# Mutating a minibinder against a Cytophagia flavodoxin

The starting design was an 84-residue minibinder in which an N-terminal loop led into helix 1, followed by helix 2. It could not be placed with any confidence on its target, a flavodoxin from Cytophagia. All structures and binding effects here are a structure prediction model's presumably sensible guesses, and none was measured.

Target sequence: MSDKKIAIIYGSDTGATENVANLLNDKIGPDKVELLEVSNISPDDFLRYEIILMGIPTWYIGELQSDWDYFFPKFKEIDFTGKRTAFFGLGDQLGYPDSFVDGIGILAEVVLKNGGEVFGYWSKDGYEFDESLGVAPSGDFYGLVLDDDNQHEMTEERIDKWLEQIKSDLA

Starting binder sequence: NPDDPEDREEHRRRFQRRHNEGNLALLAELRKKGDYKSVRRAVGVARHIIYYYEENGDYAKAREYAALREERERKLEEVARRNQ

Modelled complex:
């Protein structure tokens, strides 16, 4: 039985989101984090942790990554009351500028509707896109946005900055 | 059945195939346009089509779309210069 407070739960097609999840695990501390693939979990796994970081890429027009999509009917029924959540996701702002990182927003809206809290909002500065469901009403992204296809050189510094911004939320 | 590994794998393959069909249709439409945004988007979409065919072992198709992506990259450079 895990005594860890933080889960990182991710879905990945090409391995890029998995690599980010592993890097987050290493930087936060693997003694604090349970790293889980969405393809291998149940709704009860969400209930075990106080803090849940969710990772999802968007490589498709207006839809979730395939493993998240398969789980989504169950995800929509989870009671997130008392849970604090954050999101990270990869996208391609040049290839999919009208649905840039939509997956983050689709998941975050369910968490909010179902009583959960979202932290780790991220500035749109430095991105070029047209539309995104991943943008909250405040004008910030719901979570950390990365673009390895077009801005790979910025990925680790964005991760470090985001982790510093959410440091108190992770405590 | 969500608890069946074979059902999850079938769902994943079907989902990915449908998405690639959408990307192929999108790329075909984008190639009809010569504006900066459409050409830039075609480069990105082609990359994901290449990934799909490589993952599924269709290396002939992957090479075909790699050549297309290279042509769109050259067009993107041309269009970017024109917009200066």
């Amino acid at each position: 039985m895990s005594d860890k407070k933080i889960a990182i739960i991710y879905g990945s097609d090409t391995g890029a989101t998995e690599n980010v999840a592993n890097l987050l695990n290493d930087k936060i501390g693997p003694d604090k984090v349970e790293l889980l693939e969405v393809s291998n979990i149940s709704p009860d796994d969400f209930l075990r942790y106080e803090i849940i970081l969710m990772g999802i890429p968007t490589w498709y027009i207006g839809e979730l990554q395939s493993d998240w999509d398969y789980f989504f009917p169950k995800f929509k029924e989870i009671d997130f009351t008392g849970k604090r959540t954050a999101f990270f996701g990869l996208g391609d702002q040049l290839g999919y500028p009208d649905s840039f990182v939509d997956g983050i927003g689709i998941l975050a809206e369910v968490v909010l509707k179902n009583g959960g809290e979202v932290f780790g909002y991220w500035s749109k500065d430095g991105y070029e896109f047209d539309e995104s469901l991943g943008v909250a009403p405040s004008g910030d992204f719901y979570g950390l946005v990365l673009d390895d296809d077009n801005q790979h050189e910025m990925t680790e510094e964005r991760i470090d900055k985001w982790l510093e911004q959410i440091k108190s939320d992770l405590a | 059945n969500p608890d069946d590994p074979e059902d999850r794998e079938e769902h994943r393959r079907r989902f990915q195939r449908r998405h690639n069909e959408g990307n192929l249709a999108l790329l075909a439409e984008l190639r009809k346009k010569g504006d900066y945004k459409s050409v830039r988007r075609a480069v990105g979409v082609a990359r994901h089509i290449i990934y799909y065919y490589e993952e599924n072992g269709d290396y002939a198709k992957a090479r075909e779309y790699a050549a297309l992506r290279e042509e769109r990259e050259r067009k993107l450079e041309e269009v970017a210069r024109r917009n200066q």

Each variant was built on the best design so far, called the incumbent, and compared with it. Mutations always refer to the binder.

## Helix 2 and the N-terminal loop

V45A+R47M shortened a valine and removed a positive charge, both in helix 2. With the binder unplaced, neither original residue had a known partner. The predicted effect was negative, and the starting design remained the incumbent. The variant had no reliable placement either, so contacts could not explain the result.

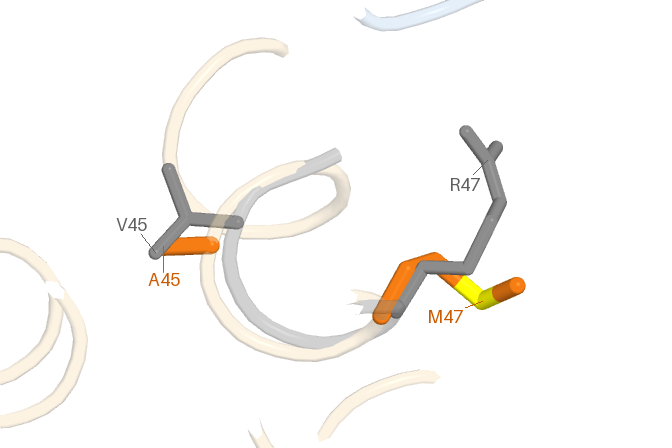
V45A+R47M, with the old binder overlaid on the new pose, old side chains in gray, new ones in orange and no target residue (blue in the close-ups) near enough to draw. The close-ups each come from a single predicted structure, whose polar contacts are dashed; the text counts only contacts that most of the models share.

P2A+K37E replaced a proline in the N-terminal loop and reversed a charge in helix 2, again at positions without established contacts. The predicted effect was neutral, and neither mutation was kept. The binder's position stayed uncertain, so this said little about what these residues might do in a settled interface.

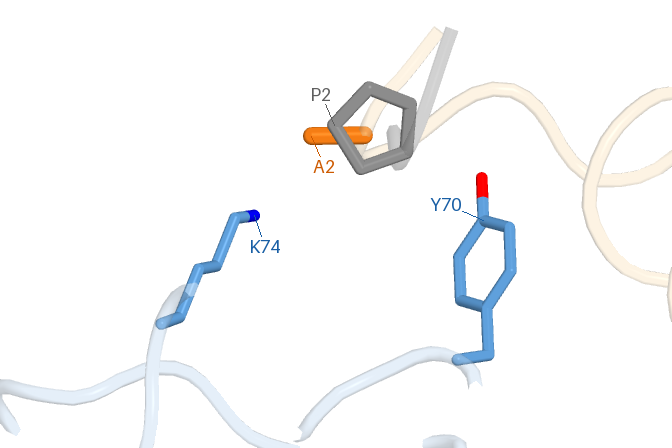
P2A, shown with target residues Y70 and K74.

H48I exchanged a helix 2 histidine, whose partners were likewise unknown, for a branched hydrocarbon side chain. Here the predicted effect was negative, and the histidine stayed. Isoleucine lacks histidine's ring and hydrogen-bonding nitrogens, but without a trustworthy pose the loss could not be traced to either.

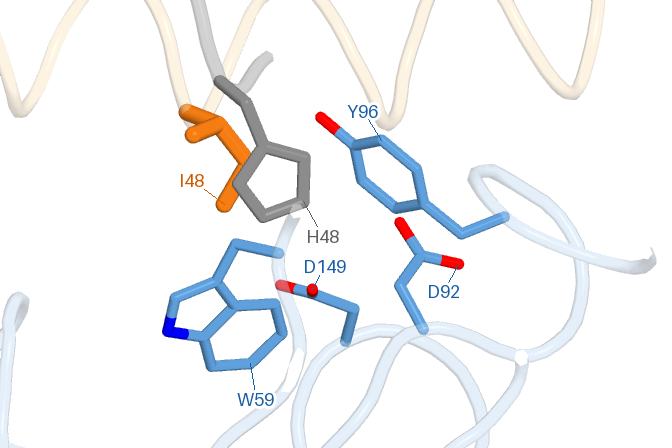
H48I, shown with target residues W59, D92, Y96 and D149.

## Helix 1 and the target's 66–70 stretch

F15M replaced a phenylalanine in helix 1 that had no assignable contact. The predicted effect was strongly positive, and this variant became the incumbent. The binder now took up a defined position, with M15 resting against S66 and D69 in a helix of the target. Methionine is slender and flexible, and probably fitted this polar surface where a rigid aromatic ring could not. Because it was the only mutation, the gain belonged to position 15.

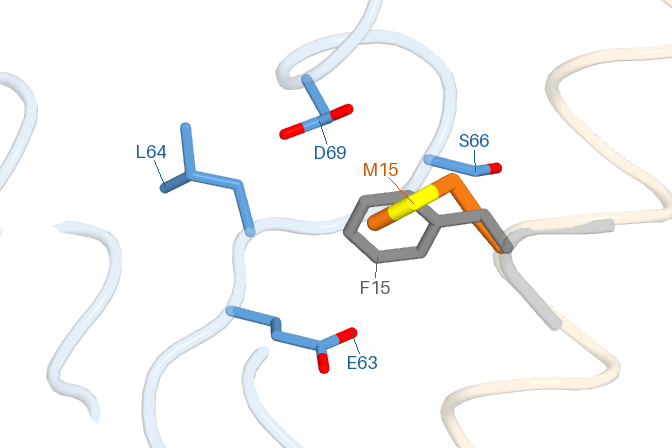
F15M, shown with target residues E63, L64, S66 and D69.

R8W+R41I removed an arginine from each helix. The binder's R8 had hydrogen-bonded to the backbone of target S39 and leaned on target Y70, while its R41 lay against target P97. The pair had a negative predicted effect and was dropped. W8 spread over the target's S39, D67, Y70 and F71, and I41 met its G95 and P97. However, the bond to S39 was gone, binder D7 lost hold of target Y70, and binder H19 lost a hydrogen bond to target E63. The broader nonpolar contact may not have repaid those polar losses.

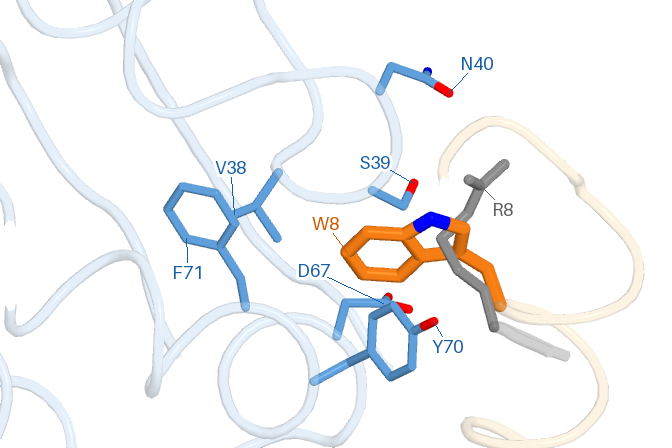
R8W, shown with target residues V38, S39, N40, D67, Y70 and F71.

R12K+R47V altered two salt-bridging residues. In helix 1, R12 had paired with target D67; in helix 2, R47 had paired with target D92 and D149. The predicted effect was negative, leaving the incumbent in place. K12 preserved the bridge to D67, but V47 only grazed D149, and the binder's H48 lost a hydrogen bond to that aspartate. A short, uncharged side chain facing an acidic patch was the likelier cause, although the two mutations were not separated.

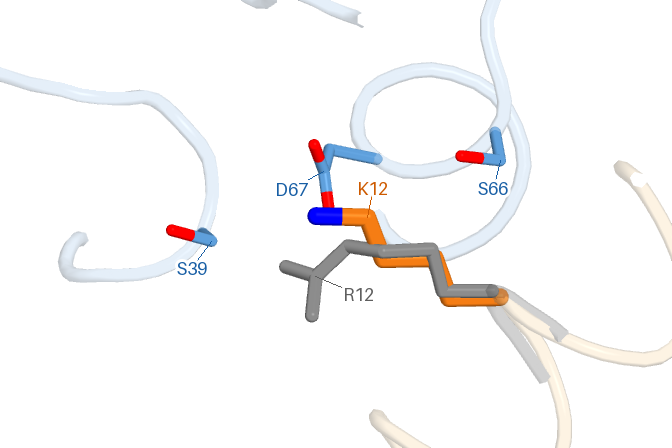
R12K, shown with target residues S39, S66 and D67.

D7S shortened a helix 1 aspartate that had both touched and hydrogen-bonded to target Y70. The predicted effect was essentially nil, and D7 was retained. Serine hardly reached the tyrosine, which suggested that the original contact contributed little. A hydrogen bond at an exposed edge competes with water and is often cheap to lose.

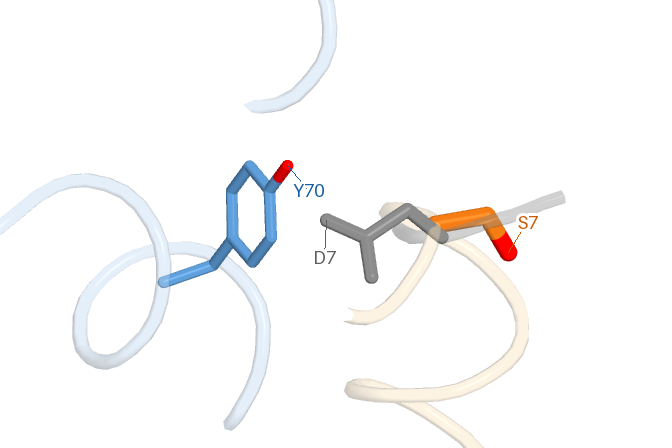
D7S, shown with target residue Y70.

R8W+E55Y again replaced the arginine that held target S39 and Y70, this time alongside a helix 2 glutamate that only brushed target D13 and T14. The predicted effect was neutral, and the incumbent stood. W8 covered the target's V38, S39, D67, Y70 and F71, and Y55 settled against its T14. Binder R47 gained a hydrogen bond to target N150, while binder D7 lost its bond to Y70. Tryptophan could evidently be accommodated at position 8, so either R41I had caused the earlier decline or E55Y compensated here.

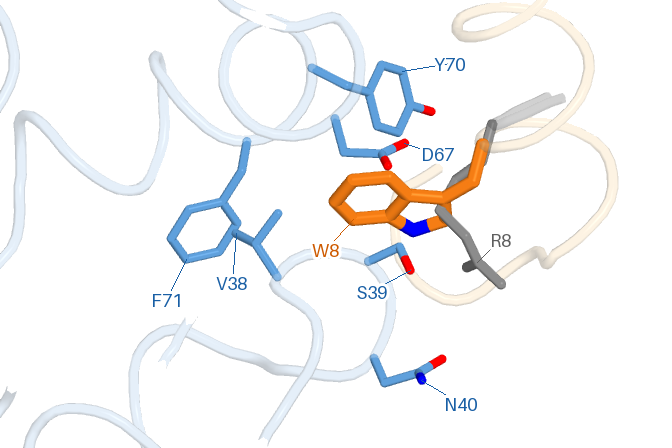
R8W, shown with target residues V38, S39, N40, D67, Y70 and F71.

M15L+R47Y changed the methionine lying on target S66 and D69 and the arginine bridging target D92 and D149. This pair's predicted effect was negative, and it was discarded. L15 kept the same neighbours, but Y47 scarcely met D149 and binder H48 lost its hydrogen bond to D92. New contacts from binder Q16, R41 and Y51, to target S66, G95 and the D13 backbone respectively, did not make up the difference. Weaker engagement of the aspartates was a plausible reason, though leucine's branched shape might also have mattered.

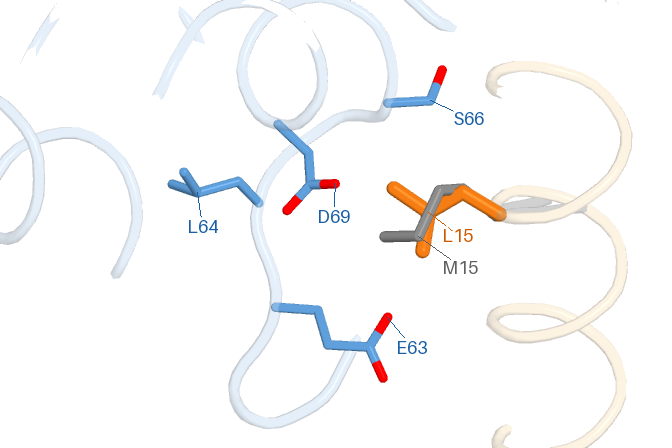
M15L, shown with target residues E63, L64, S66 and D69.

## Both helices and the target's loops

Y36R put a positive charge in place of a helix 2 tyrosine that made no consistent contact with the target. The predicted effect was negligible, so the tyrosine stayed. The arginine found no lasting partner either. Even on an acidic target, an added charge seemed of little use without a carboxylate to pair with.

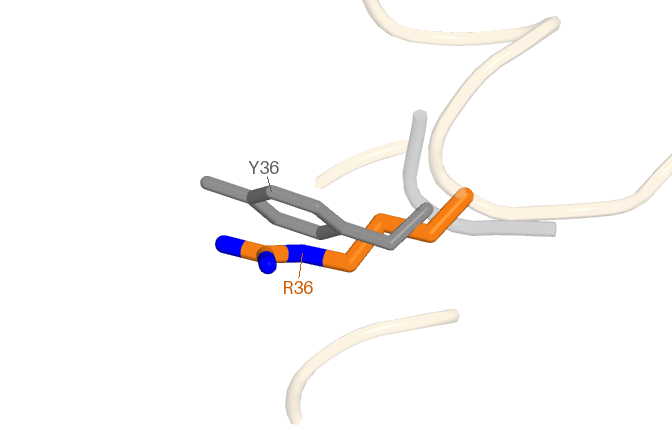
Y36R, with no target residue near enough to draw.

Q16H+R47L replaced a helix 1 glutamine that lightly touched target D13 and S66, together with the arginine paired with target D92 and D149. The predicted effect was positive, and both mutations entered the incumbent. H16 lay against D13 and hydrogen-bonded to it, while L47 kept nonpolar contact with D149 without any salt bridge.

The changes extended well beyond these positions. Binder N23 met target Y60, binder Y36 hydrogen-bonded to target E128, and binder R40 bonded to the backbone of target Q93. Meanwhile, binder R12 lost its bridge to target D67, and binder H19 lost its packing against target E63 and its bond to the L64 backbone. Histidine's hold on D13 may have helped, and leucine may have filled the space better than valine or tyrosine, but neither mutation was tested alone.

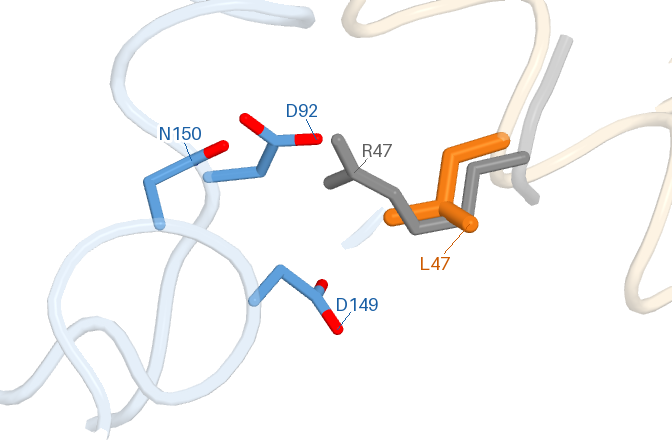
R47L, shown with target residues D92, D149 and N150.

H19R+R41Q added an arginine to helix 1 and took one from helix 2. H19 had rested on target Y60 and hydrogen-bonded to target E63. R41 had lain along target G95 and P97, bonding to the G95 backbone and pairing with target D98. Together they had a positive predicted effect and were carried forward. R19 stayed against Y60, formed salt bridges with target D13 and E63, and reached the backbone of target L64. Q41 kept the G95 and P97 contacts, giving up only D98. Arginine's length and charge appeared well suited to the acidic cluster at position 19, while position 41 seemed to need no charge.

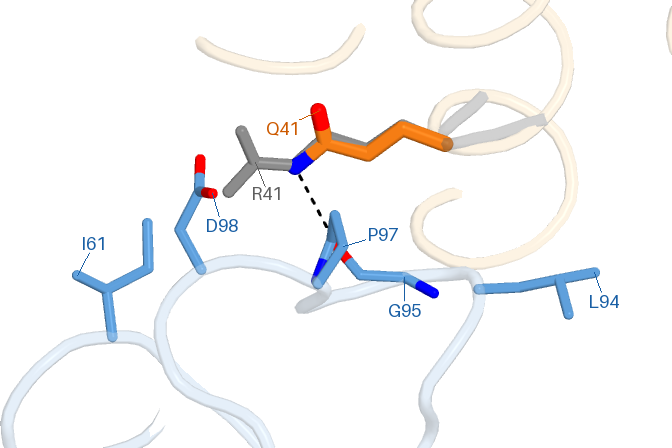
R41Q, shown with target residues I61, L94, G95, P97 and D98.

Q41R+L47R restored two original helix 2 arginines, replacing the glutamine on target G95 and P97 and the leucine on target D149. The predicted effect was negative, and the incumbent was unchanged. R41 regained its salt bridge to target D98, and R47 formed one with D149. Yet binder Y36 lost its hydrogen bond to target E128, and binder R40 lost its bonds to the backbones of target Q93 and E128. The longer side chains may have shifted the helix, showing how attractive local pairs can come at a cost elsewhere.

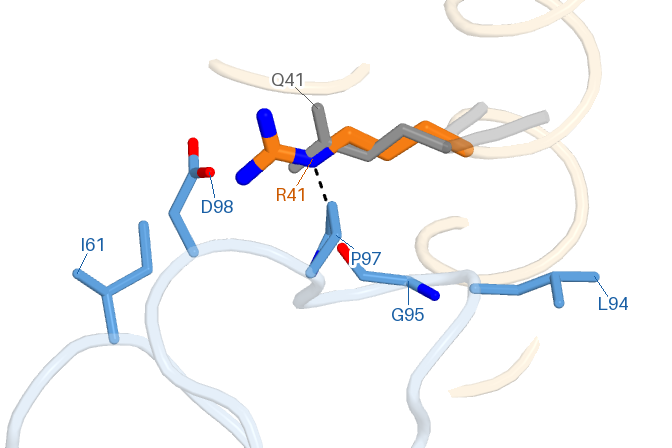
Q41R, shown with target residues I61, L94, G95, P97 and D98.

R19L+H48F made a polar position in each helix hydrophobic. R19 had engaged the target's D13, E63, Y60 and L64, while H48 had nestled among its W59, D92 and Y96, hydrogen-bonding to D92. The predicted effect was strongly negative, and the variant was rejected. The binder could no longer be placed reliably. Neither replacement can hydrogen-bond to a carboxylate, so both helices had probably lost an anchor, although the blame could not be divided.

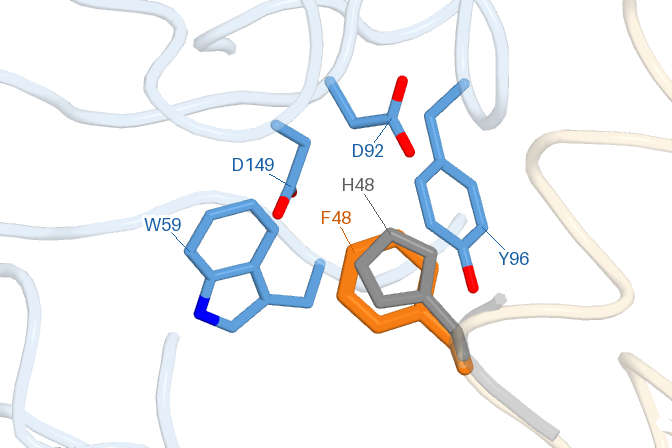
H48F, shown with target residues W59, D92, Y96 and D149.

G44A+L47R changed two residues a turn apart in helix 2. G44 had only skimmed target D92, L94 and G95, and L47 had rested on target D149. The predicted effect was positive, making this variant the incumbent. A44 placed its methyl group against L94, and R47 formed a salt bridge with D149. These changes came despite the loss of links from binder R18, Y36 and R40 to target E63, E128 and the Q93 backbone, respectively. Alanine may have filled a small gap and steadied the helix, as it favors helices more than glycine does. Since L47R had also appeared in a losing pair, its own contribution remained unresolved.

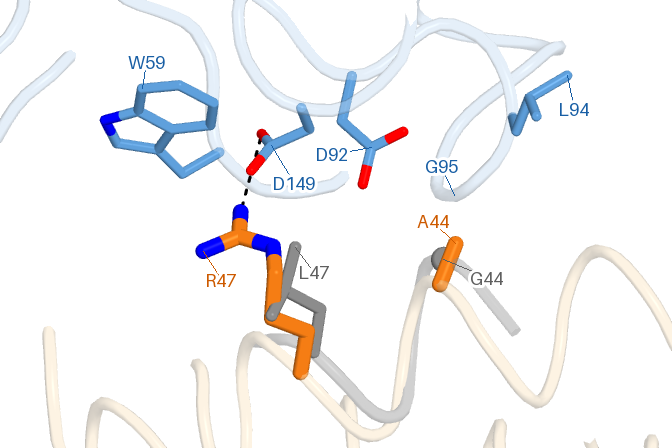
G44A+L47R, shown with target residues W59, D92, L94, G95 and D149.

## The whole interface

The best design overall carried F15M+Q16H+H19R+R41Q+G44A, with position 47 back at its original arginine. Its predicted improvement over the start was large, and its interface was modelled with confidence.

Final binder sequence: NPDDPEDREEHRRRMHRRRNEGNLALLAELRKKGDYKSVRQAVAVARHIIYYYEENGDYAKAREYAALREERERKLEEVARRNQ

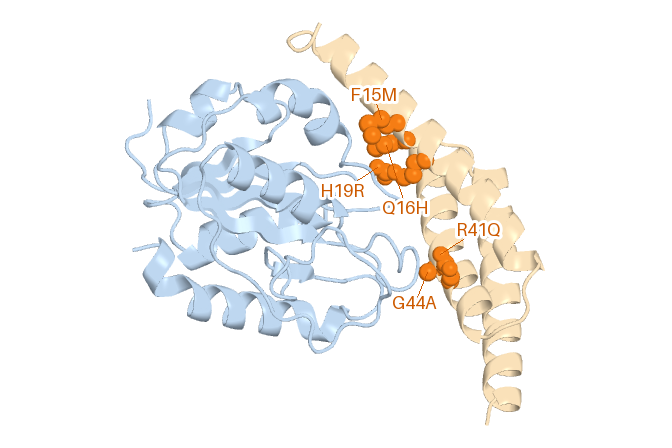
The final complex, with the target in pale blue, the binder in pale orange and side chains that differ from the start as orange spheres.

On helix 1, the predictions favored a flexible methionine over phenylalanine at position 15, against target S66 and D69; this was the only gain isolated to one mutation. They also favored designs with a hydrogen-bonding histidine at 16, facing target D13, and a long, positive arginine at 19, bridging target D13 and E63 beside W59 and Y60.

On helix 2, they favored a neutral, polar glutamine at 41 along target G95 and P97, a small alanine at 44 against target L94, and a histidine at 48 that could both meet target W59 and Y96 and bond to D92. Position 47, facing target D149, took arginine or leucine depending on the accompanying mutations, whereas pairs containing valine or tyrosine there fared worse.

The predictions argued against making positions 19 and 48 hydrophobic together, and against restoring arginines at 41 and 47 together. Extra bulk at 8 and extra charge at 36 brought no evident benefit. Overall, the modelled target preferred closely fitting side chains, with positive charges and hydrogen-bond donors placed where they could reach its acidic residues.